# Mutations in a minibinder against sulfur reduction protein DsrE

Target, DsrE from Desulfonatronum sp. SC1: MNVAYVFSTQNSHYILSNMILPQLKQGGHGLTVVGMFFFVDNTFMLVKGNDIGERLTKISQETGILIMACDKWAFVRKINDDLVAAARLGCFPDLHAALKDVALSQVITL

Starting binder: DRMAERALAYAKKLFGEEKTEEQYQAGLNQFYILAHNLRQQGVSDEDVEEAATGLMIFQLKIQ

Predicted starting complex, target first:
Amino acid sequence: MNVAYVFSTQNSHYILSNMILPQLKQGGHGLTVVGMFFFVDNTFMLVKGNDIGERLTKISQETGILIMACDKWAFVRKINDDLVAAARLGCFPDLHAALKDVALSQVITL
Amino acid sequence: DRMAERALAYAKKLFGEEKTEEQYQAGLNQFYILAHNLRQQGVSDEDVEEAATGLMIFQLKIQ
Repeated sequence: MNVAYVFSTQNSHYILSNMILPQLKQGGHGLTVVGMFFFVDNTFMLVKGNDIGERLTKISQETGILIMACDKWAFVRKINDDLVAAARLGCFPDLHAALKDVALSQVITL
Repeated sequence: DRMAERALAYAKKLFGEEKTEEQYQAGLNQFYILAHNLRQQGVSDEDVEEAATGLMIFQLKIQ
């Protein structure tokens, strides 16, 4: 089952850092993660030098997981030019276009 | 809520009978989740509606 995450709350950081990322690294997540979309202040996780963003870059390079920051919020926060290597900017139409060749079954909004 | 009603009307204009009521409800569920999450962080109503509608349309496209 192919899933994409939308990270939209303060708890998203905790869940991604302590649950999702360890499960993807060690195995046992149980779902195939094809994409992650970062919204509001979760875009700060993708600033260069952020531990989570650098870990995501490594995983994305190894597995092809799409990492996308909401372009509106990245611009508002003035971090749009300072994102980690794996991060792309976009909105929901861009997310759909980037994942159109994958049989995406479910969006999980956190 | 008037936001959700506008979003549903817009979605029905785009997809019509191509989607079932069950599929529209799945999109609305995503709308409500994101709208709630953003309101709790003080995001303006305009930005909340734009984002939550976008997620609803995304959900409908993947179905």

Structures and outcomes alike are computed, so each comparison rests on a prediction rather than an assay.

## Step 1: Leu38 to Ala, Gln41 to Phe, Leu55 to Met, Phe58 to Leu

With these four mutations, the binder outperforms the starting design in silico. In helix 2, Ala38 still touches target Phe39, while Phe41 trades a hydrogen bond to the target Ser8 backbone for broad contact with Ser8, Thr9, Gln10, Val40 and Asp41. In helix 3, Met55 keeps target Phe92 and exchanges Thr109 for Val6 and Val107. The smaller Leu58 retains only target His96 and Val107.

Wider coverage at position 41 may help, but the mutations are not separated here. All four carry forward in the incumbent, the best design so far.

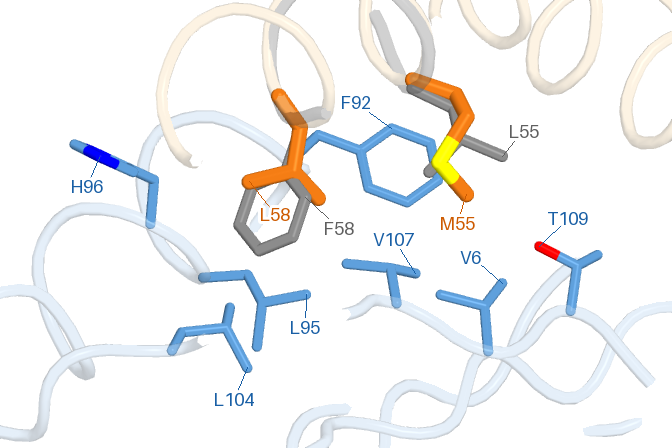
Binder Phe58 to Leu and Leu55 to Met near target Val6, Phe92, His96 and Val107, with old side chains gray, new ones orange and target residues blue. In every panel, a dashed line is a polar contact in that particular model; the text counts only contacts that most of the models share.

## Step 2: Ile33 to Leu, Ala38 to Leu, Phe41 to Gln, Met55 to Leu

This combination, mostly a reversion, underperforms the incumbent in silico and is dropped. Binder Leu33 and Leu38 still meet target Thr109 and Phe39, respectively. Gln41 regains its hydrogen bond but lacks the ring's broad contact, and Leu55 loses target Val6 and Val107. Either loss could contribute.

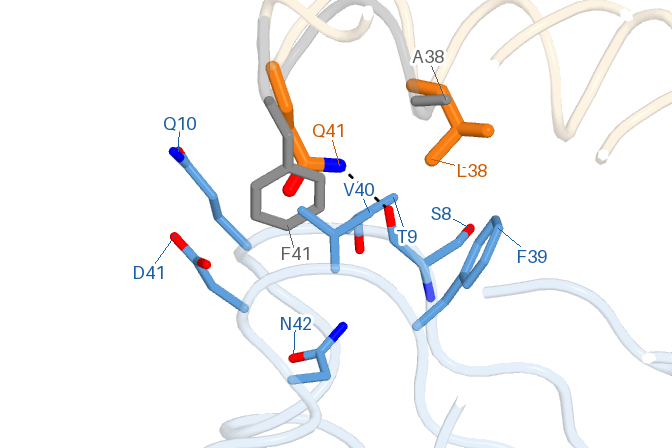
Binder Phe41 to Gln and Ala38 to Leu, with target Ser8 to Gln10 and Phe39 to Asn42.

## Step 3: Leu34 to Glu, Asn37 to His, Val43 to Asp, Leu58 to Met

The variant carrying these mutations underperforms heavily in silico and is discarded. It cannot be placed reliably on the target, so its contacts are unknown. In the incumbent, Leu34 of helix 2 rests against target Phe39 and Phe92, and loop residue Val43 against target Val40 and Trp73. Carboxylates probably suit these nonpolar surfaces poorly, though the other mutations may also matter.

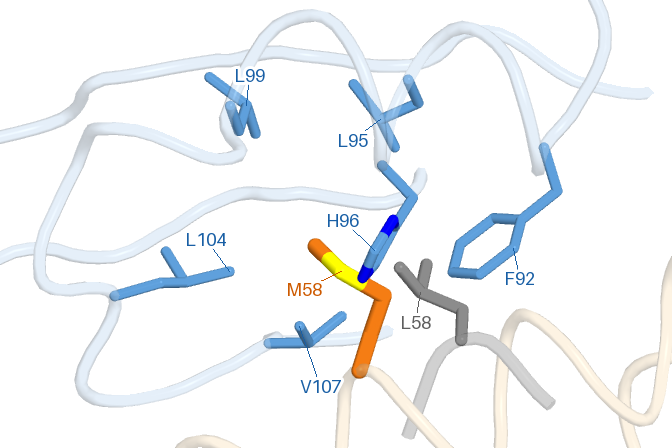
Binder Leu58 to Met, with target Phe92, His96 and Val107.

## Step 4: Phe41 to Trp

Tryptophan at binder position 41 outperforms phenylalanine in silico. It keeps the contacts with target Ser8, Thr9, Gln10, Val40 and Asp41 and adds a hydrogen bond to the Ser8 backbone. The indole appears to suit this largely polar patch by offering both a broad ring and an NH donor. Trp41 joins the incumbent.

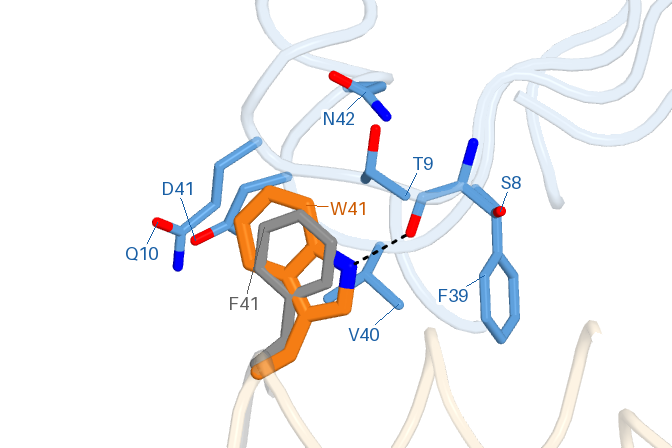
Binder Phe41 to Trp, with target Ser8, Thr9, Gln10, Val40 and Asp41.

## Step 5: Ala38 to Gln

Changing Ala38 to Gln makes the binder underperform by a wide margin in silico. Gln38 still touches target Phe39, but binder Trp41, a helical turn away, loses its hydrogen bond, and binder Asp47 loses target Trp73. A longer, polar side chain may fit badly against the phenyl ring and disturb its neighbors. Alanine stays.

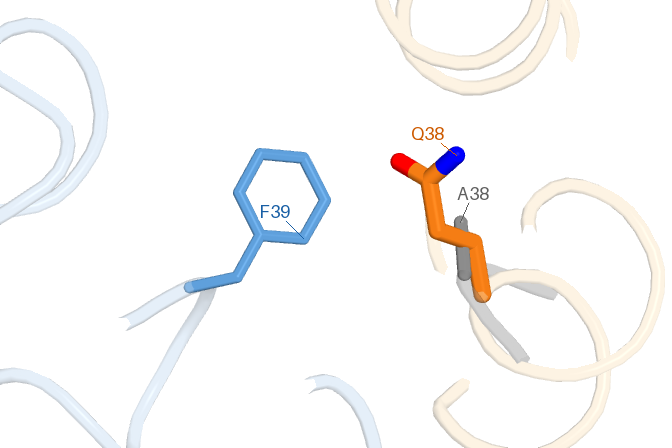
Binder Ala38 to Gln beside target Phe39.

## Step 6: Ile33 to Val

With Ile33 to Val, the binder performs on a par with the incumbent in silico. Both branched side chains contact target Thr109, which suggests that isoleucine's extra carbon adds little. The incumbent keeps Ile33.

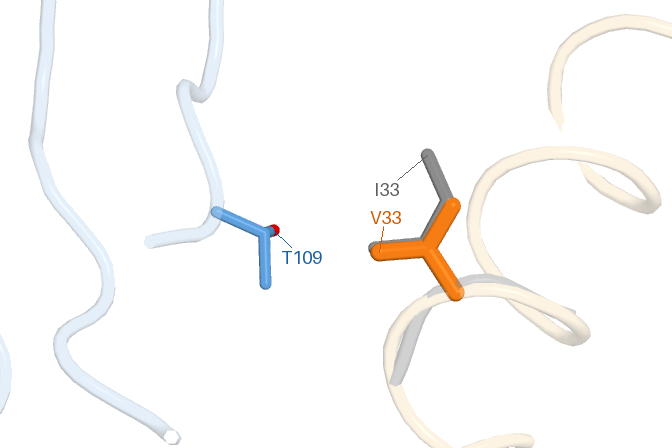
Binder Ile33 to Val beside target Thr109.

## Step 7: Trp41 to Met, Asp47 to Ser, Met55 to Asn, Lys61 to Glu

In silico, this set underperforms severely and is not kept. Binder Met41 reaches only target Val40 and Asp41, and Ser47 in helix 3 gives up the salt bridge to target Lys72. Asn55 hydrogen-bonds to target Thr109 but loses Val6 and Val107, while Glu61 stays against target His96. Several losses coincide, and the new contacts apparently cannot offset them.

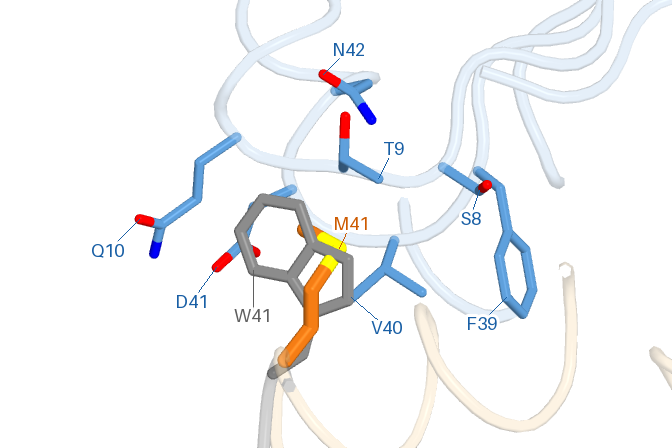
Binder Trp41 to Met, with target Ser8, Val40 and Asp41.

## Step 8: Trp41 to Gln

Returning binder position 41 to glutamine underperforms in silico. The hydrogen bond to the target Ser8 backbone survives, but of the surface the ring covered, only target Val40 remains in close contact. The bond alone therefore seems insufficient to explain the advantage of Trp41, which is retained.

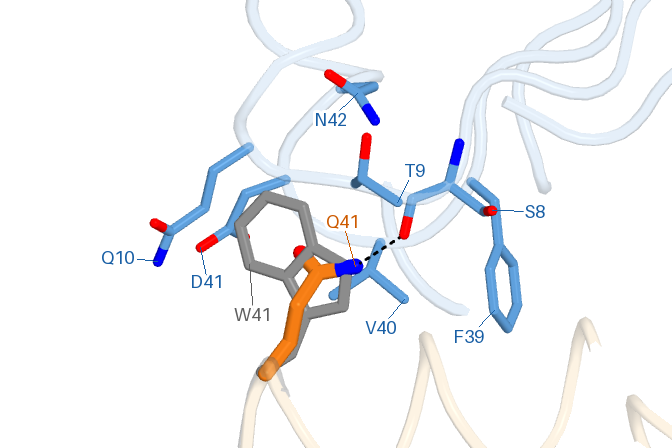
Binder Trp41 to Gln, with target Ser8, Thr9, Gln10 and Val40.

## Step 9: Gly54 to Val

The Gly54 to Val variant underperforms sharply in silico. In helix 3, glycine only grazes target Phe92, whereas valine lies against both Phe92 and Pro93. Elsewhere, binder Trp41 loses its packing against target Ser8, and binder Asp47 loses target Trp73. The added bulk may wedge the helix out of position, so more local contact need not mean a better fit. Gly54 remains.

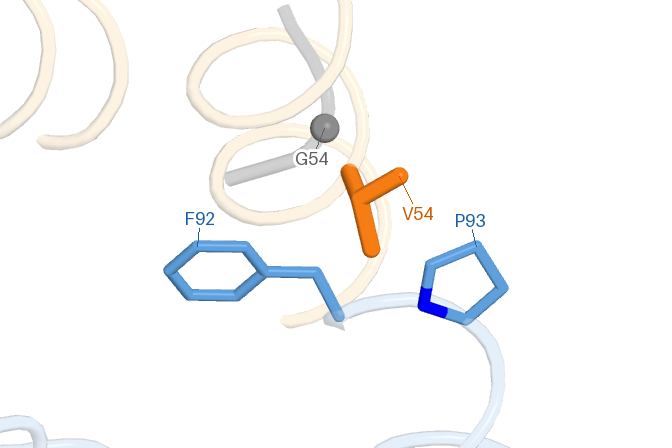
Binder Gly54 to Val, with target Phe92 and Pro93.

## Step 10: Asp47 to Met

Methionine in place of binder Asp47 underperforms in silico. It preserves contact with target Trp73 but cannot form the salt bridge to Lys72. That charge pair appears useful even though binder Glu50 engages the same lysine. Asp47 is kept.

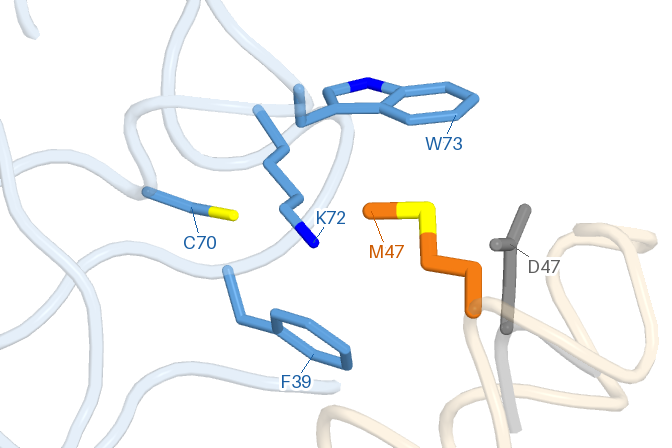
Binder Asp47 to Met, with target Lys72 and Trp73.

## Step 11: Gln40 to Leu, Val43 to Gln, Ala51 to Tyr, Ile62 to Val

Together these mutations underperform by a large margin in silico, and none is adopted. No dependable arrangement of the complex emerges. In the incumbent's helix 3, Ala51 sits against target Phe39, and Ile62 against target Leu104 and Gln106. Tyrosine may be too large for the alanine's space, but there are no contacts to confirm this.

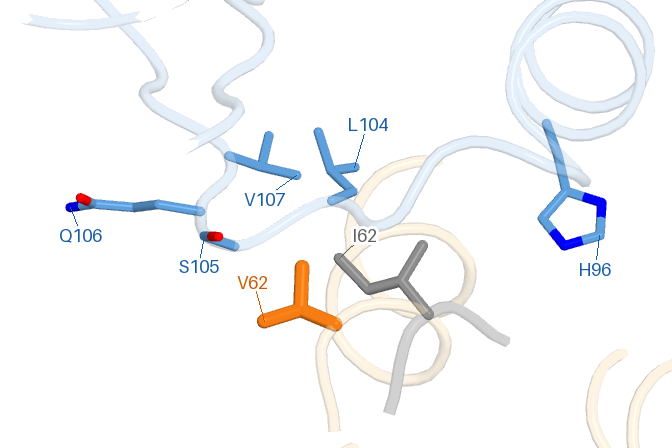
Binder Ile62 to Val, with target Leu104 and Gln106.

## Step 12: Ile33 to Arg, Ala38 to Leu, Trp41 to Gln, Met55 to Ala

The incumbent far outperforms this variant in silico and stays unchanged. Binder Arg33 and Leu38 maintain contact with target Thr109 and Phe39, respectively. Gln41 again covers less surface, and the short Ala55 reaches target Phe92 but not Val6 or Val107. Since Gln41 alone costs less in step 8, the other mutations probably add to the deficit.

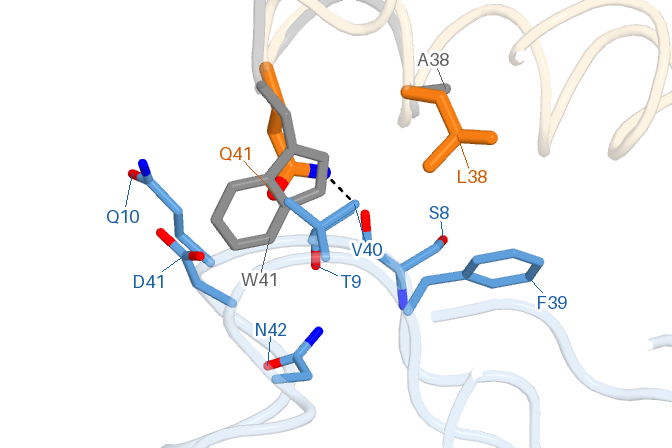
Binder Trp41 to Gln and Ala38 to Leu, with target Ser8, Phe39 and Val40.

## Step 13: Leu34 to Gly

Leu34 to Gly underperforms greatly in silico. Without a side chain, this position loses target Phe39 and Phe92, while binder Gln30 and Met55 both lose their hold on target Val107. Glycine probably leaves a cavity in the hydrophobic center of the interface and may also loosen helix 2. Leu34 stays.

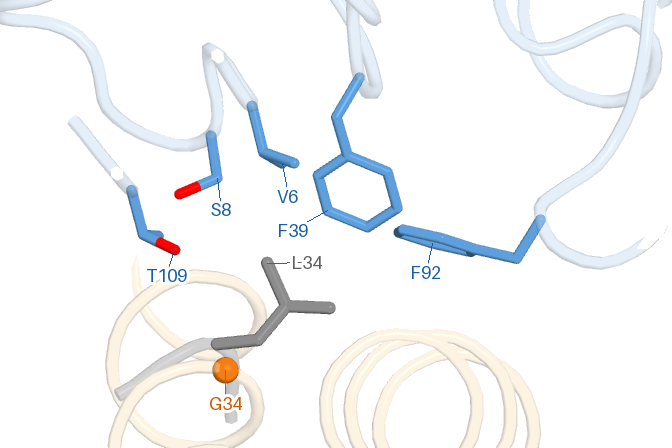
Binder Leu34 to Gly, with target Phe39 and Phe92.

## Step 14: Leu14 to Glu, Ile33 to Ala, Trp41 to Gln, Ala51 to His

This group underperforms heavily in silico and is set aside. Binder Ala33 no longer holds target Thr109, and Gln41 forfeits most of the ring's coverage. His51 touches target Lys72 as well as Phe39, and binder Glu50 loses its salt bridge to that lysine, perhaps through crowding. Position 14, in helix 1, makes no lasting target contact before or after, so any effect there is presumably indirect.

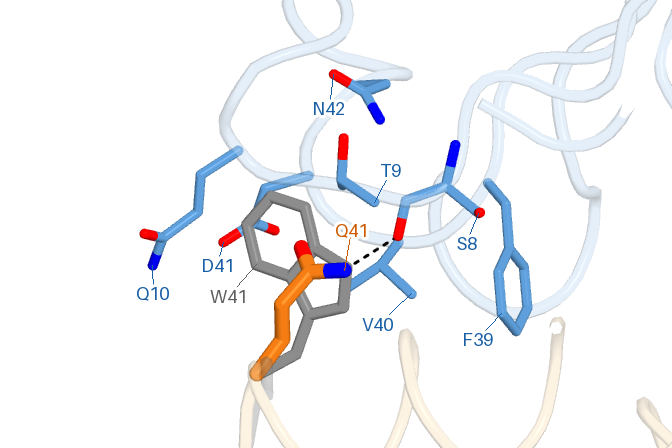
Binder Trp41 to Gln, with target Ser8, Gln10, Val40 and Asp41.

## Step 15: Gln30 to Leu, Leu58 to Phe, Lys61 to Arg, Ile62 to Pro

With these mutations the binder underperforms severely in silico, so the incumbent stands. The variant's placement is too uncertain to assign contacts. Leucine cannot reproduce the hydrogen bond from binder Gln30, in helix 2, to the target Val107 backbone, and proline may fray the end of helix 3.

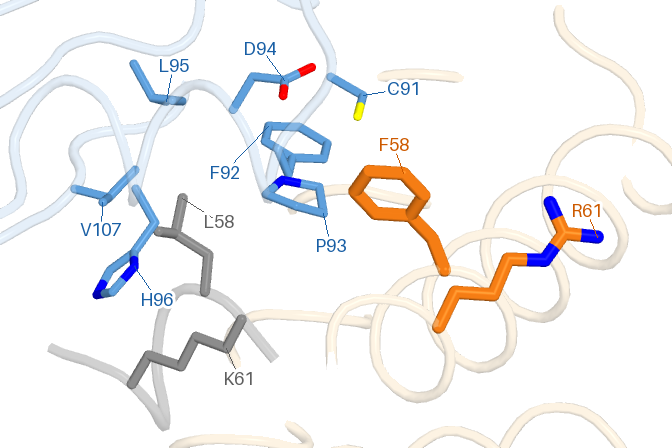
Binder Leu58 to Phe and Lys61 to Arg, with the variant laid onto the earlier design's pose near target Phe92, Leu95 and His96.

## Step 16: Gln30 to Leu

On its own, Gln30 to Leu underperforms by a wide margin in silico. The hydrogen bond to the target Val107 backbone disappears, and leucine merely brushes target Thr109. This stretch of target strand appears to need a polar partner for its backbone. Gln30 is retained.

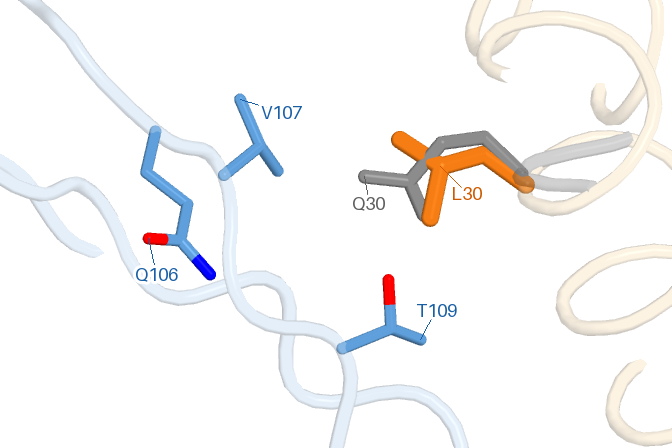
Binder Gln30 to Leu, with target Gln106, Val107 and Thr109.

## Step 17: Gln30 to Leu, Ala38 to Gln, Asp47 to Gln, Gln59 to Glu

In silico, this variant greatly underperforms the incumbent and is discarded. Its position on the target is unresolved, so contacts cannot explain the result. However, binder Leu30 and Gln38 are each very costly alone, and Gln47 removes a charge that pairs with target Lys72.

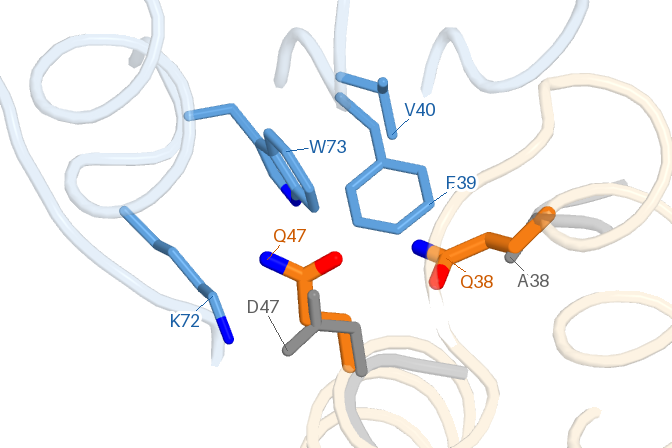
Binder Ala38 to Gln and Asp47 to Gln, with the variant laid onto the earlier design's pose near target Phe39, Lys72 and Trp73.

## The resulting design: Leu38 to Ala, Gln41 to Trp, Leu55 to Met, Phe58 to Leu

The best design overall combines steps 1 and 4. It far outperforms the starting binder in silico, and its interface is predicted with confidence.

Sequence: DRMAERALAYAKKLFGEEKTEEQYQAGLNQFYILAHNARQWGVSDEDVEEAATGMMILQLKIQ

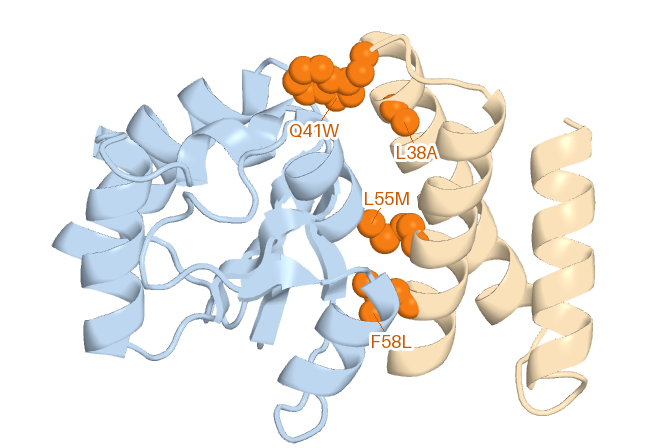
The whole final complex, with the target pale blue, the binder pale orange and side chains that differ from the start as orange spheres.

## What the predictions favor

On binder helix 2, the predictions favor a hydrogen-bonding Gln30 at the target Val107 backbone and a hydrophobic Leu34 against target Phe39 and Phe92. Position 41 does best with tryptophan, whose large ring covers the target from Ser8 to Gln10 and at Val40 and Asp41 while bonding to the Ser8 backbone. Position 33 accepts isoleucine or valine.

On helix 3, they favor an acidic Asp47 opposite target Lys72, which binder Glu50 also engages. Nonpolar Met55 and Leu58 fit beside target Val107, although neither is tested alone.

Small residues are preferred at binder positions 38 and 54, and possibly 51, where the helices approach the target's phenylalanines. The predictions argue against adding bulk there, removing the Leu34 side chain, or replacing Gln30 or Asp47 with a nonpolar residue.